Interviewer: The target is a bacterial phosphonate metabolism protein: MRLALYAAPPADHPLAEKTALWLSNPPPLAGFSAETLHALTADPRHYGFHATLKAPFALAAGATPDLVIDAARRFALHRAAPPPLTLTVRALGPFLALVPPAPVPAIDALAAGCLRSFEPFRAPSDPADLARRRAAGLTPSQDAHLARWGYPYVLGDYRFHMTLSGPLIDADRREALSRALAEWLAPALAIPVSFRDLCVFGQDDRATPFSLVARLPFGG

The starting nanobody, numbered sequentially along its chain, is: EVQLVESGGGVVQPGGSLRLSCAASGFTISEDFMYWYRQAAGIERELIARINPAGITYYVDSVKGRFTISRDNSENTMYLQMNSLRAEDTGLYYCAKLADPDGTTGGLIWGQGTLVTVSS

Predicted complex (target, then binder):
Amino acid sequence: MRLALYAAPPADHPLAEKTALWLSNPPPLAGFSAETLHALTADPRHYGFHATLKAPFALAAGATPDLVIDAARRFALHRAAPPPLTLTVRALGPFLALVPPAPVPAIDALAAGCLRSFEPFRAPSDPADLARRRAAGLTPSQDAHLARWGYPYVLGDYRFHMTLSGPLIDADRREALSRALAEWLAPALAIPVSFRDLCVFGQDDRATPFSLVARLPFGG
Amino acid sequence: EVQLVESGGGVVQPGGSLRLSCAASGFTISEDFMYWYRQAAGIERELIARINPAGITYYVDSVKGRFTISRDNSENTMYLQMNSLRAEDTGLYYCAKLADPDGTTGGLIWGQGTLVTVSS
């Protein structure tokens, strides 16, 4: 059992419907067939459409999902929702994602708060898992974060994003798809997204998808 | 240490078959997203097939119906069965995995590749 803290668009925002369609039954775009795009979206479809605030963690001894949910409810109750975010389609390495066009301090602070406040619930890292994650070629900062927090892409190395694709190595094809996706999503992206809830997601084991366990509204 | 080692490449006639293997060490393949990529001369690597942790497979149009991705979790090995091979299937075949099993920030880890040549 692992839990994660995520943000997700509210159901009434047009982005929720458009990204659900994109992930489940994408239309052909930019010379890509619908079948090729379905293959390219398989990975974000497995995770569900979300933004990570605190990456998946195993529960420490004596911690339970109910205790995490209670803590998440209290955490969210005492915080204002971040301001509505404008999101754009951009490449993150070989992947396409929605990102804010510039860093958003309120979101970075929210993620840092989640990281720090929920650390007591995190089980110590397994040495095999640490070795597995280090295979990515971490910077010294990312390596130190992995040792301290169990995940390397946190704090100064954190990047708010919502993944839209699996890897697409060809840079020209990735750029063409990025432009077509931006155009196709443009009406929804014109409306800033209010992330009104802290979401707790759970996974029974690493072979199973994450699923929503609780949505906890922010207080302010 | 994470390693991916491809094998099973060779020379085959058009219409023939090959089975590629990707032996994995340092992680459990059933817990990660696993991929087959192909690189023809003068072209960047292209995704051809994927198997996710739930065992769900996906194929690009050019190989669908001819190639089958599978895995044997007891041997920690992924396979690509390639049937009805064509000259355009010639290339270096790579297996790959996500470096970060929980996100996309870390990119991909690659094997060294195995050569498939389809020639008459």

All structures and binding effects here are computed rather than measured.

What does F33V/L108F, in the binder's CDR1 and CDR3, do?

Designer: Computed binding goes down sharply. F33 originally rests against target D43, H46 and Y47, and L108 against target P167. The mutant cannot be placed reliably, so the cause is unclear. The starting design remains the template.

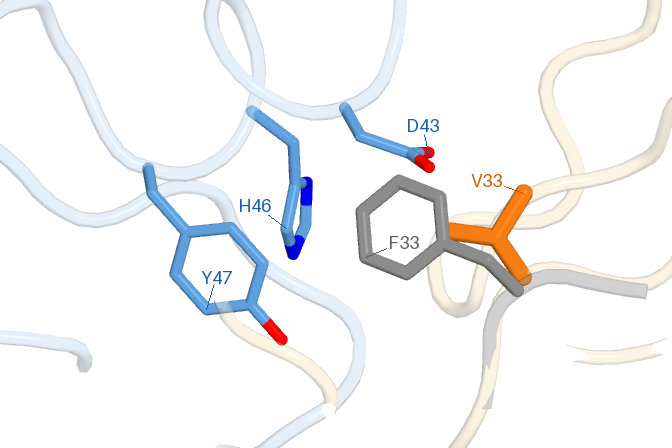
F33V beside target D43, H46 and Y47, with the old side chain gray, the new one orange and target residues blue. Here and below, any dashes link polar atoms that lie close in one sampled model; the text goes by what most predictions agree on, which may be fewer bonds.

Interviewer: And Y58N/G106E, in CDR2 and CDR3?

Designer: The modelled interaction gets much stronger, making this the template. N58 still touches target A39 and A42, but hydrogen-bonds to H38 instead of R45. Where glycine offered little, E106 lies against target Y153 and forms a salt bridge with R159. That charge pair plausibly helps, though either mutation could contribute.

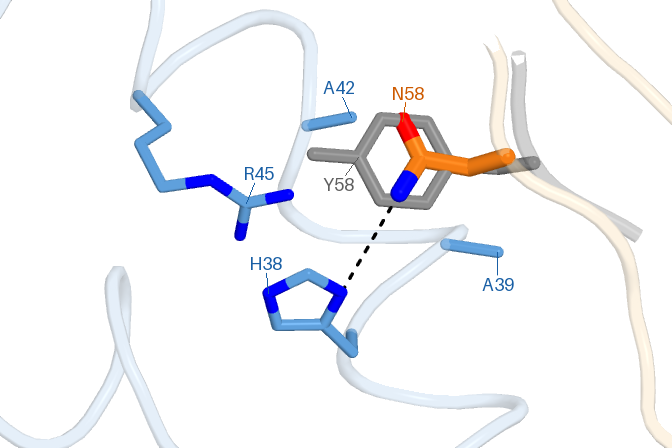
Y58N among target H38, A39, A42 and R45.

Interviewer: What about E31A/A99V, in CDR1 and CDR3?

Designer: Computed binding drops steeply. Alanine gives up E31's salt bridges to target R132 and R206, while V99 makes fuller contact with target A136. Removing an acid beside two arginines may be costly, but valine could also be responsible.

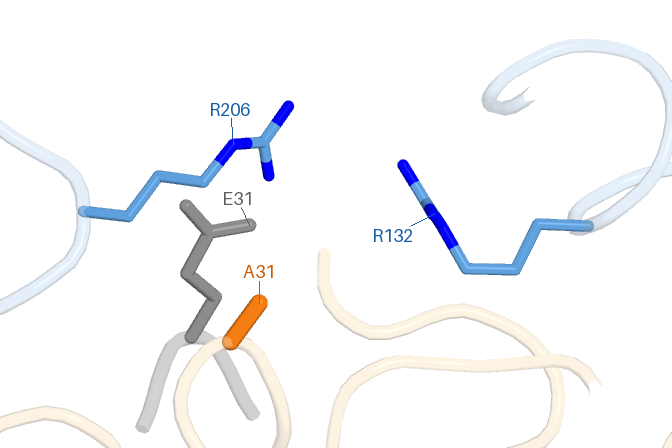
E31A near target R132 and R206.

Interviewer: How does T104N/T105P, in CDR3, fare?

Designer: Computed binding goes up, and both mutations are kept. Position 104 leaves target F95 and a hydrogen bond with T163 for Y153. P105 retains threonine's contacts with target L92 and H161 and adds F95. Proline's nonpolar ring may suit that patch while stiffening the loop.

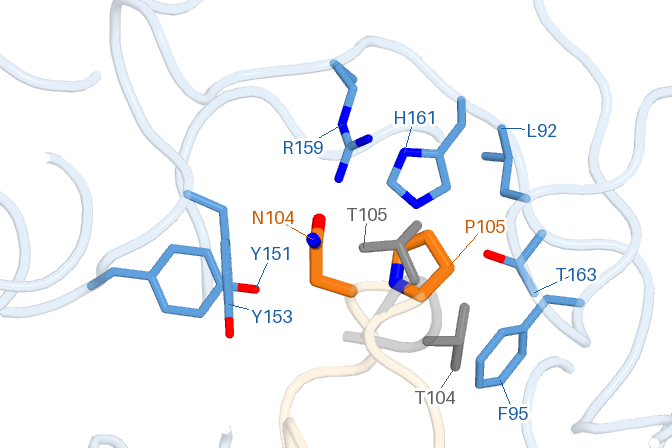
T104N/T105P with target L92, F95, Y153, H161 and T163.

Interviewer: And D32E/R50A/A54G, across CDR1 and CDR2?

Designer: This gives a stronger modelled interaction and becomes the template. Position 32 keeps its salt bridge to target R132, and position 54 its backbone hydrogen bond to target A207. A50 loses arginine's contact with target A42 and bridge to D43. Binder P101 gains contact with target R132, but the contacts don't clearly explain the improvement.

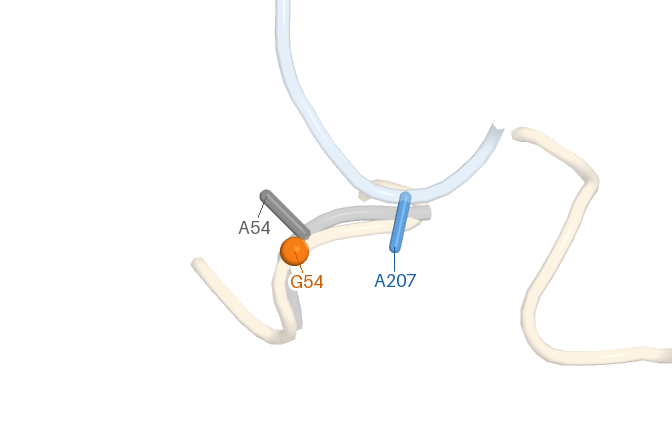
A54G beside target A207.

Interviewer: What happens with E31D/E32K in CDR1?

Designer: The modelled interaction gets far weaker, and no dependable pose emerges. Both glutamates pair with target R132 in the template. Lysine would put a positive charge beside that arginine, so repulsion is a reasonable guess.

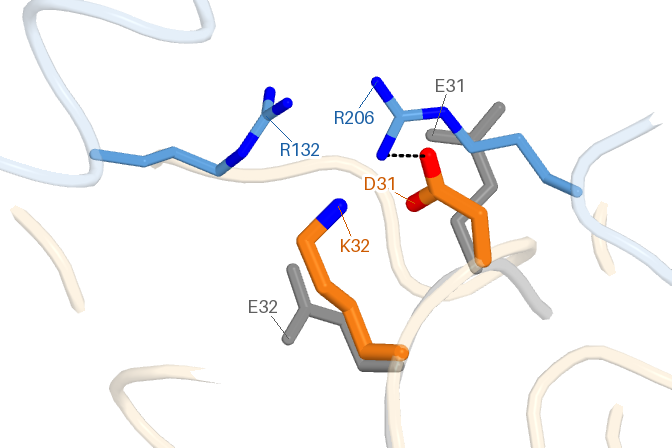
E31D/E32K near target R132 and R206.

Interviewer: Suppose N104T/P105T restores the CDR3 threonines?

Designer: Computed binding goes down. T104 leaves target Y153 and regains F95 and the T163 hydrogen bond, while position 105 loses target F95. Binder E106 also loses its bridge to target R159, suggesting that asparagine and proline together position their neighbour.

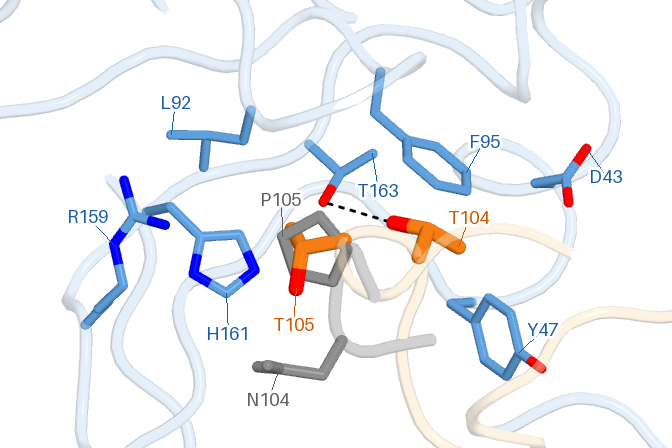
N104T/P105T with target L92, F95, R159, H161 and T163.

Interviewer: And N58F/D100L/I109M, in CDR2 and CDR3?

Designer: There is a large fall in computed binding. F58 cannot make the hydrogen bonds N58 now forms with target H38 and R45. L100 stays in contact but forfeits aspartate's bridge to target R133 and hydrogen bond to Y151. Position 109 loosens from target A135. Nonpolar contact seems a poor substitute for those polar bonds.

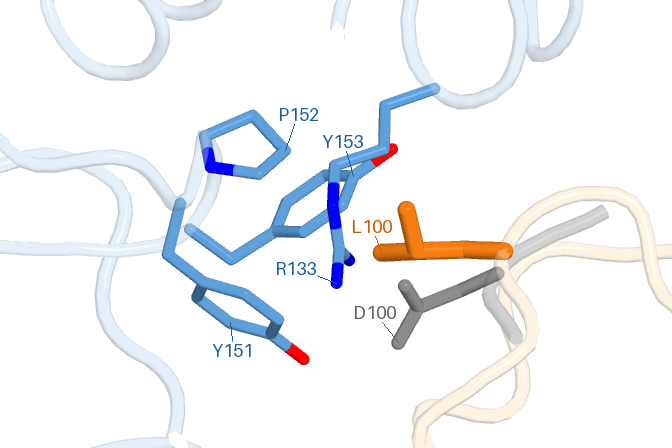
D100L among target R133, Y151, P152 and Y153.

Interviewer: What does D100E/P101D/D102Y do in CDR3?

Designer: It greatly weakens the modelled interaction, leaving the pose uncertain. In the template, D100 and D102 both pair with target R133, D102 also pairs with target R2, and P101's backbone hydrogen-bonds to target Y47. Changing reach, rigidity and charge placement together probably disrupts this network.

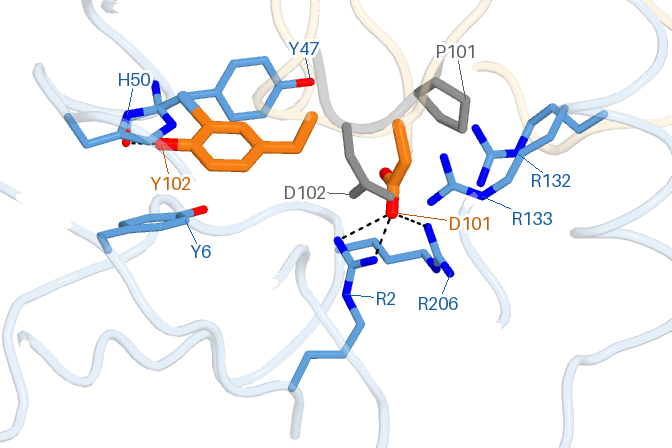
P101D/D102Y with target R2, Y47, R132 and R133.

Interviewer: How about Y59W/G103I, in CDR2 and CDR3?

Designer: Computed binding goes down a long way. Position 59 only grazes target E35 and A39 either way, while I103 presses on target Y47, which glycine merely brushed. The contacts don't explain the drop; perhaps the loop needs glycine's flexibility.

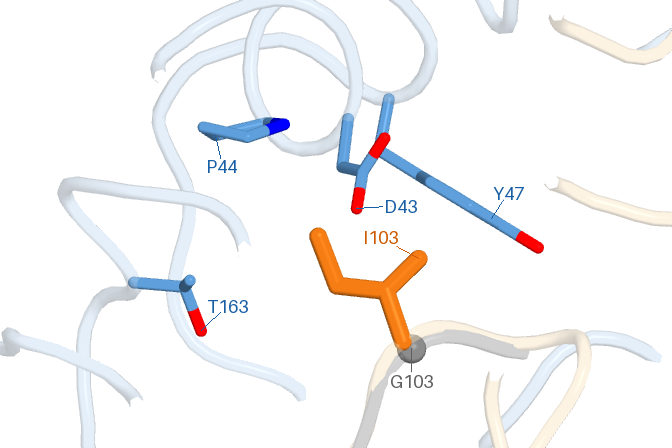
G103I near target D43, P44, Y47 and T163.

Interviewer: And E32R/L108R, in CDR1 and CDR3?

Designer: The modelled interaction becomes much weaker, without a trustworthy pose. One arginine replaces the acid paired with target R132, the other the leucine against target P167. Both mutants with a positive residue at 32 fare badly, consistent with repulsion, though neither isolates it.

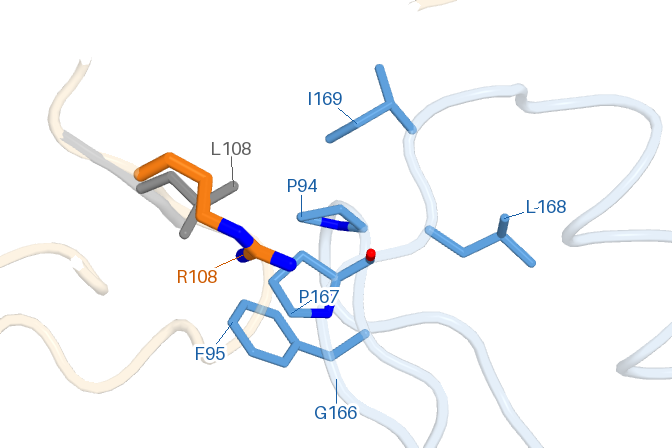
L108R, laid onto the earlier design's pose, near target F95, P167 and I169.

Interviewer: What of E31D/N52S/A99K, one in each CDR?

Designer: Computed binding is about level, and the template stays. D31 touches target R206 but loses the R132 bridge, so that bond appears dispensable here. S52 drops a faint contact with target H46. K99 keeps target A136 and adds a hydrogen bond to G137's backbone, possibly offsetting the losses.

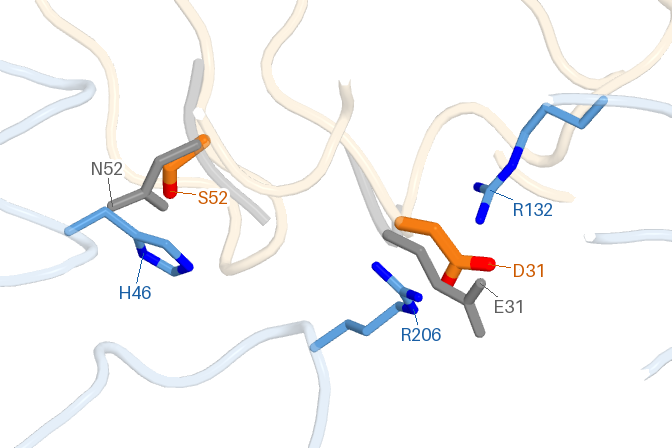
E31D/N52S with target H46, R132 and R206.

Interviewer: And Y59T/E106G, in CDR2 and CDR3?

Designer: The modelled interaction gets weaker. Position 59 remains marginal, whereas glycine removes E106's contact with target Y153 and bridge to R159. Losing the glutamate is the likelier cause.

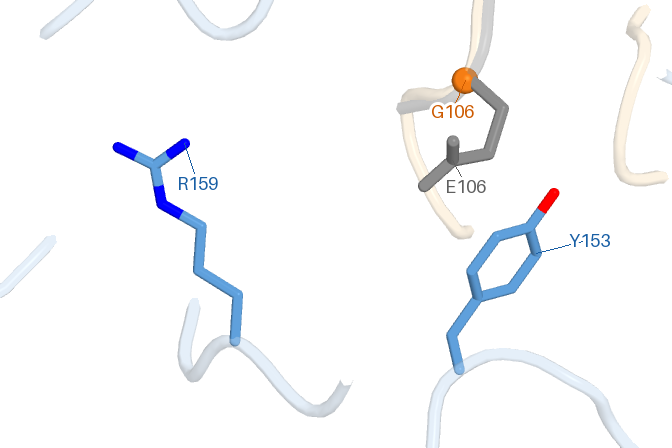
E106G beside target Y153 and R159.

Interviewer: What comes of Y35P/N58S, in CDR1 and CDR2?

Designer: Computed binding falls heavily, and the mutant has no reliable placement. The template's Y35 hydrogen-bonds to target D43 and touches P167, while N58 bonds to target H38 and R45. Proline lacks tyrosine's hydroxyl and may distort the backbone; serine may be too short.

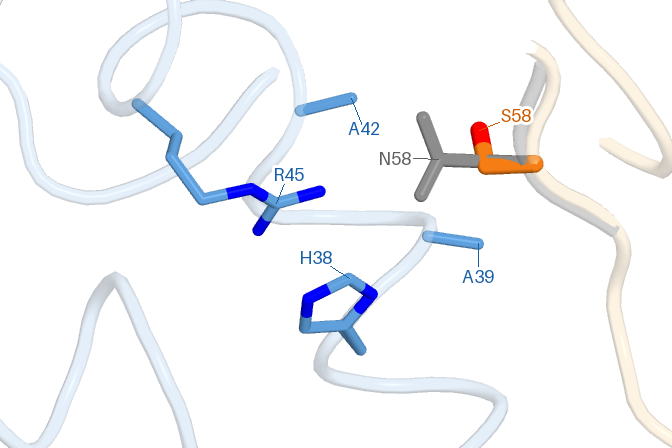
N58S, laid onto the earlier design's pose, among target H38, A39, A42 and R45.

Interviewer: And I29F/P105I/E106G, in CDR1 and CDR3?

Designer: Computed binding goes down. Position 29 has no lasting target contact before or after. I105 keeps target H161 but trades L92 and F95 for Y153, and G106 again lacks the bridge to target R159. New hydrogen bonds from binder G103 and N104 apparently don't compensate.

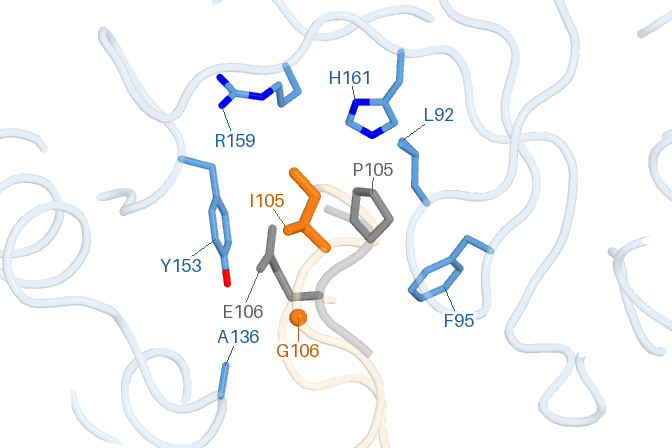
P105I/E106G with target L92, F95, Y153, R159 and H161.

Interviewer: How does S30I/F33T, in CDR1, compare?

Designer: The modelled interaction is essentially unchanged, so neither is adopted. I30 just reaches target A207. T33 loses phenylalanine's contacts with target A42 and H46 but hydrogen-bonds to D43, as binder Y35 loses that bond. An aromatic ring at 33 therefore seems optional.

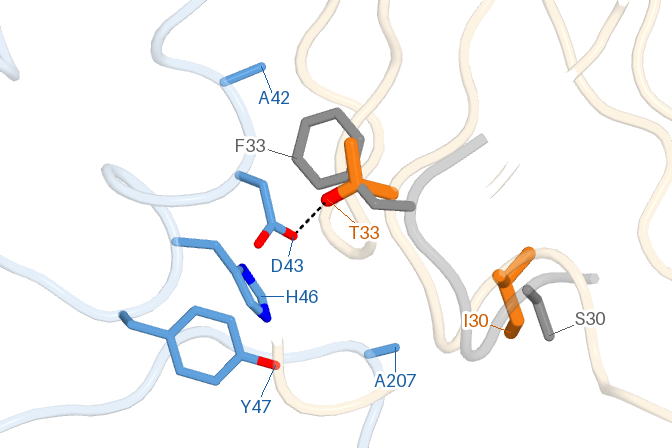
S30I/F33T with target A42, D43, H46 and A207.

Interviewer: And P101Y/D102G/G107V in CDR3?

Designer: The modelled interaction weakens greatly. Y101 lies against target D43, Y47 and T163 but lacks proline's backbone hydrogen bond to Y47. G102 loses the bridges to target R2 and R133, while V107 gains contact with target A136. The added bulk probably cannot replace those polar bonds.

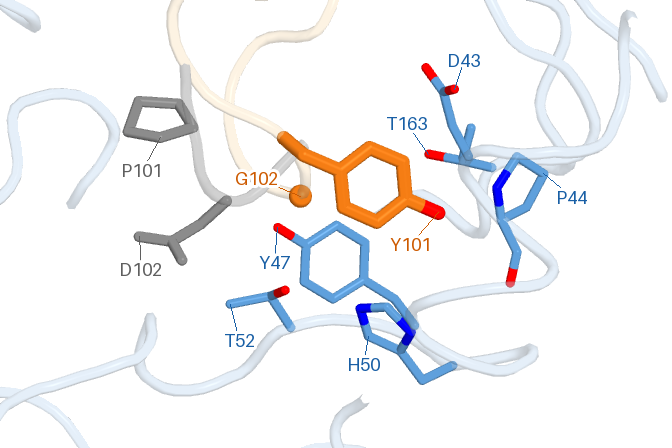
P101Y/D102G, with the old binder laid onto the new pose, near target D43, Y47, T52 and T163.

Interviewer: Which design comes out best overall?

Designer: The one carrying D32E/R50A/A54G/Y58N/T104N/T105P/G106E, with a confidently predicted interface and computed binding far above the start: EVQLVESGGGVVQPGGSLRLSCAASGFTISEEFMYWYRQAAGIERELIAAINPGGITNYVDSVKGRFTISRDNSENTMYLQMNSLRAEDTGLYYCAKLADPDGNPEGLIWGQGTLVTVSS

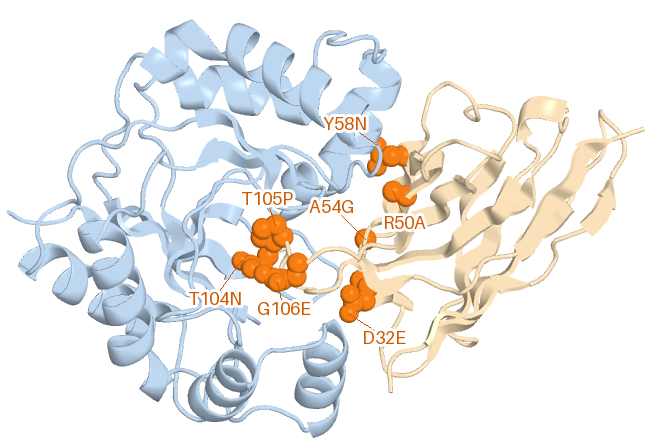
The whole final complex, with the target pale blue, the binder pale orange and side chains that differ from the start as orange spheres.

Interviewer: So what does this target want from a binder?

Designer: The predictions favor acids facing its arginines: binder E32 at target R132, D100 and D102 at target R133, D102 also at target R2, and E106 at target R159. They favor N104 with P105, the proline against target L92, F95 and H161, and a hydrogen-bonding asparagine at 58. Binder Y35, Y37, L108 and W110 supply aromatic and nonpolar side chains around target P167 and I169.

Because the mutations come in groups, individual roles remain inferences. Still, the predictions argue against positive charge at binder position 32, stripping the CDR3 acids, bulk at 101 or 103, and proline at 35.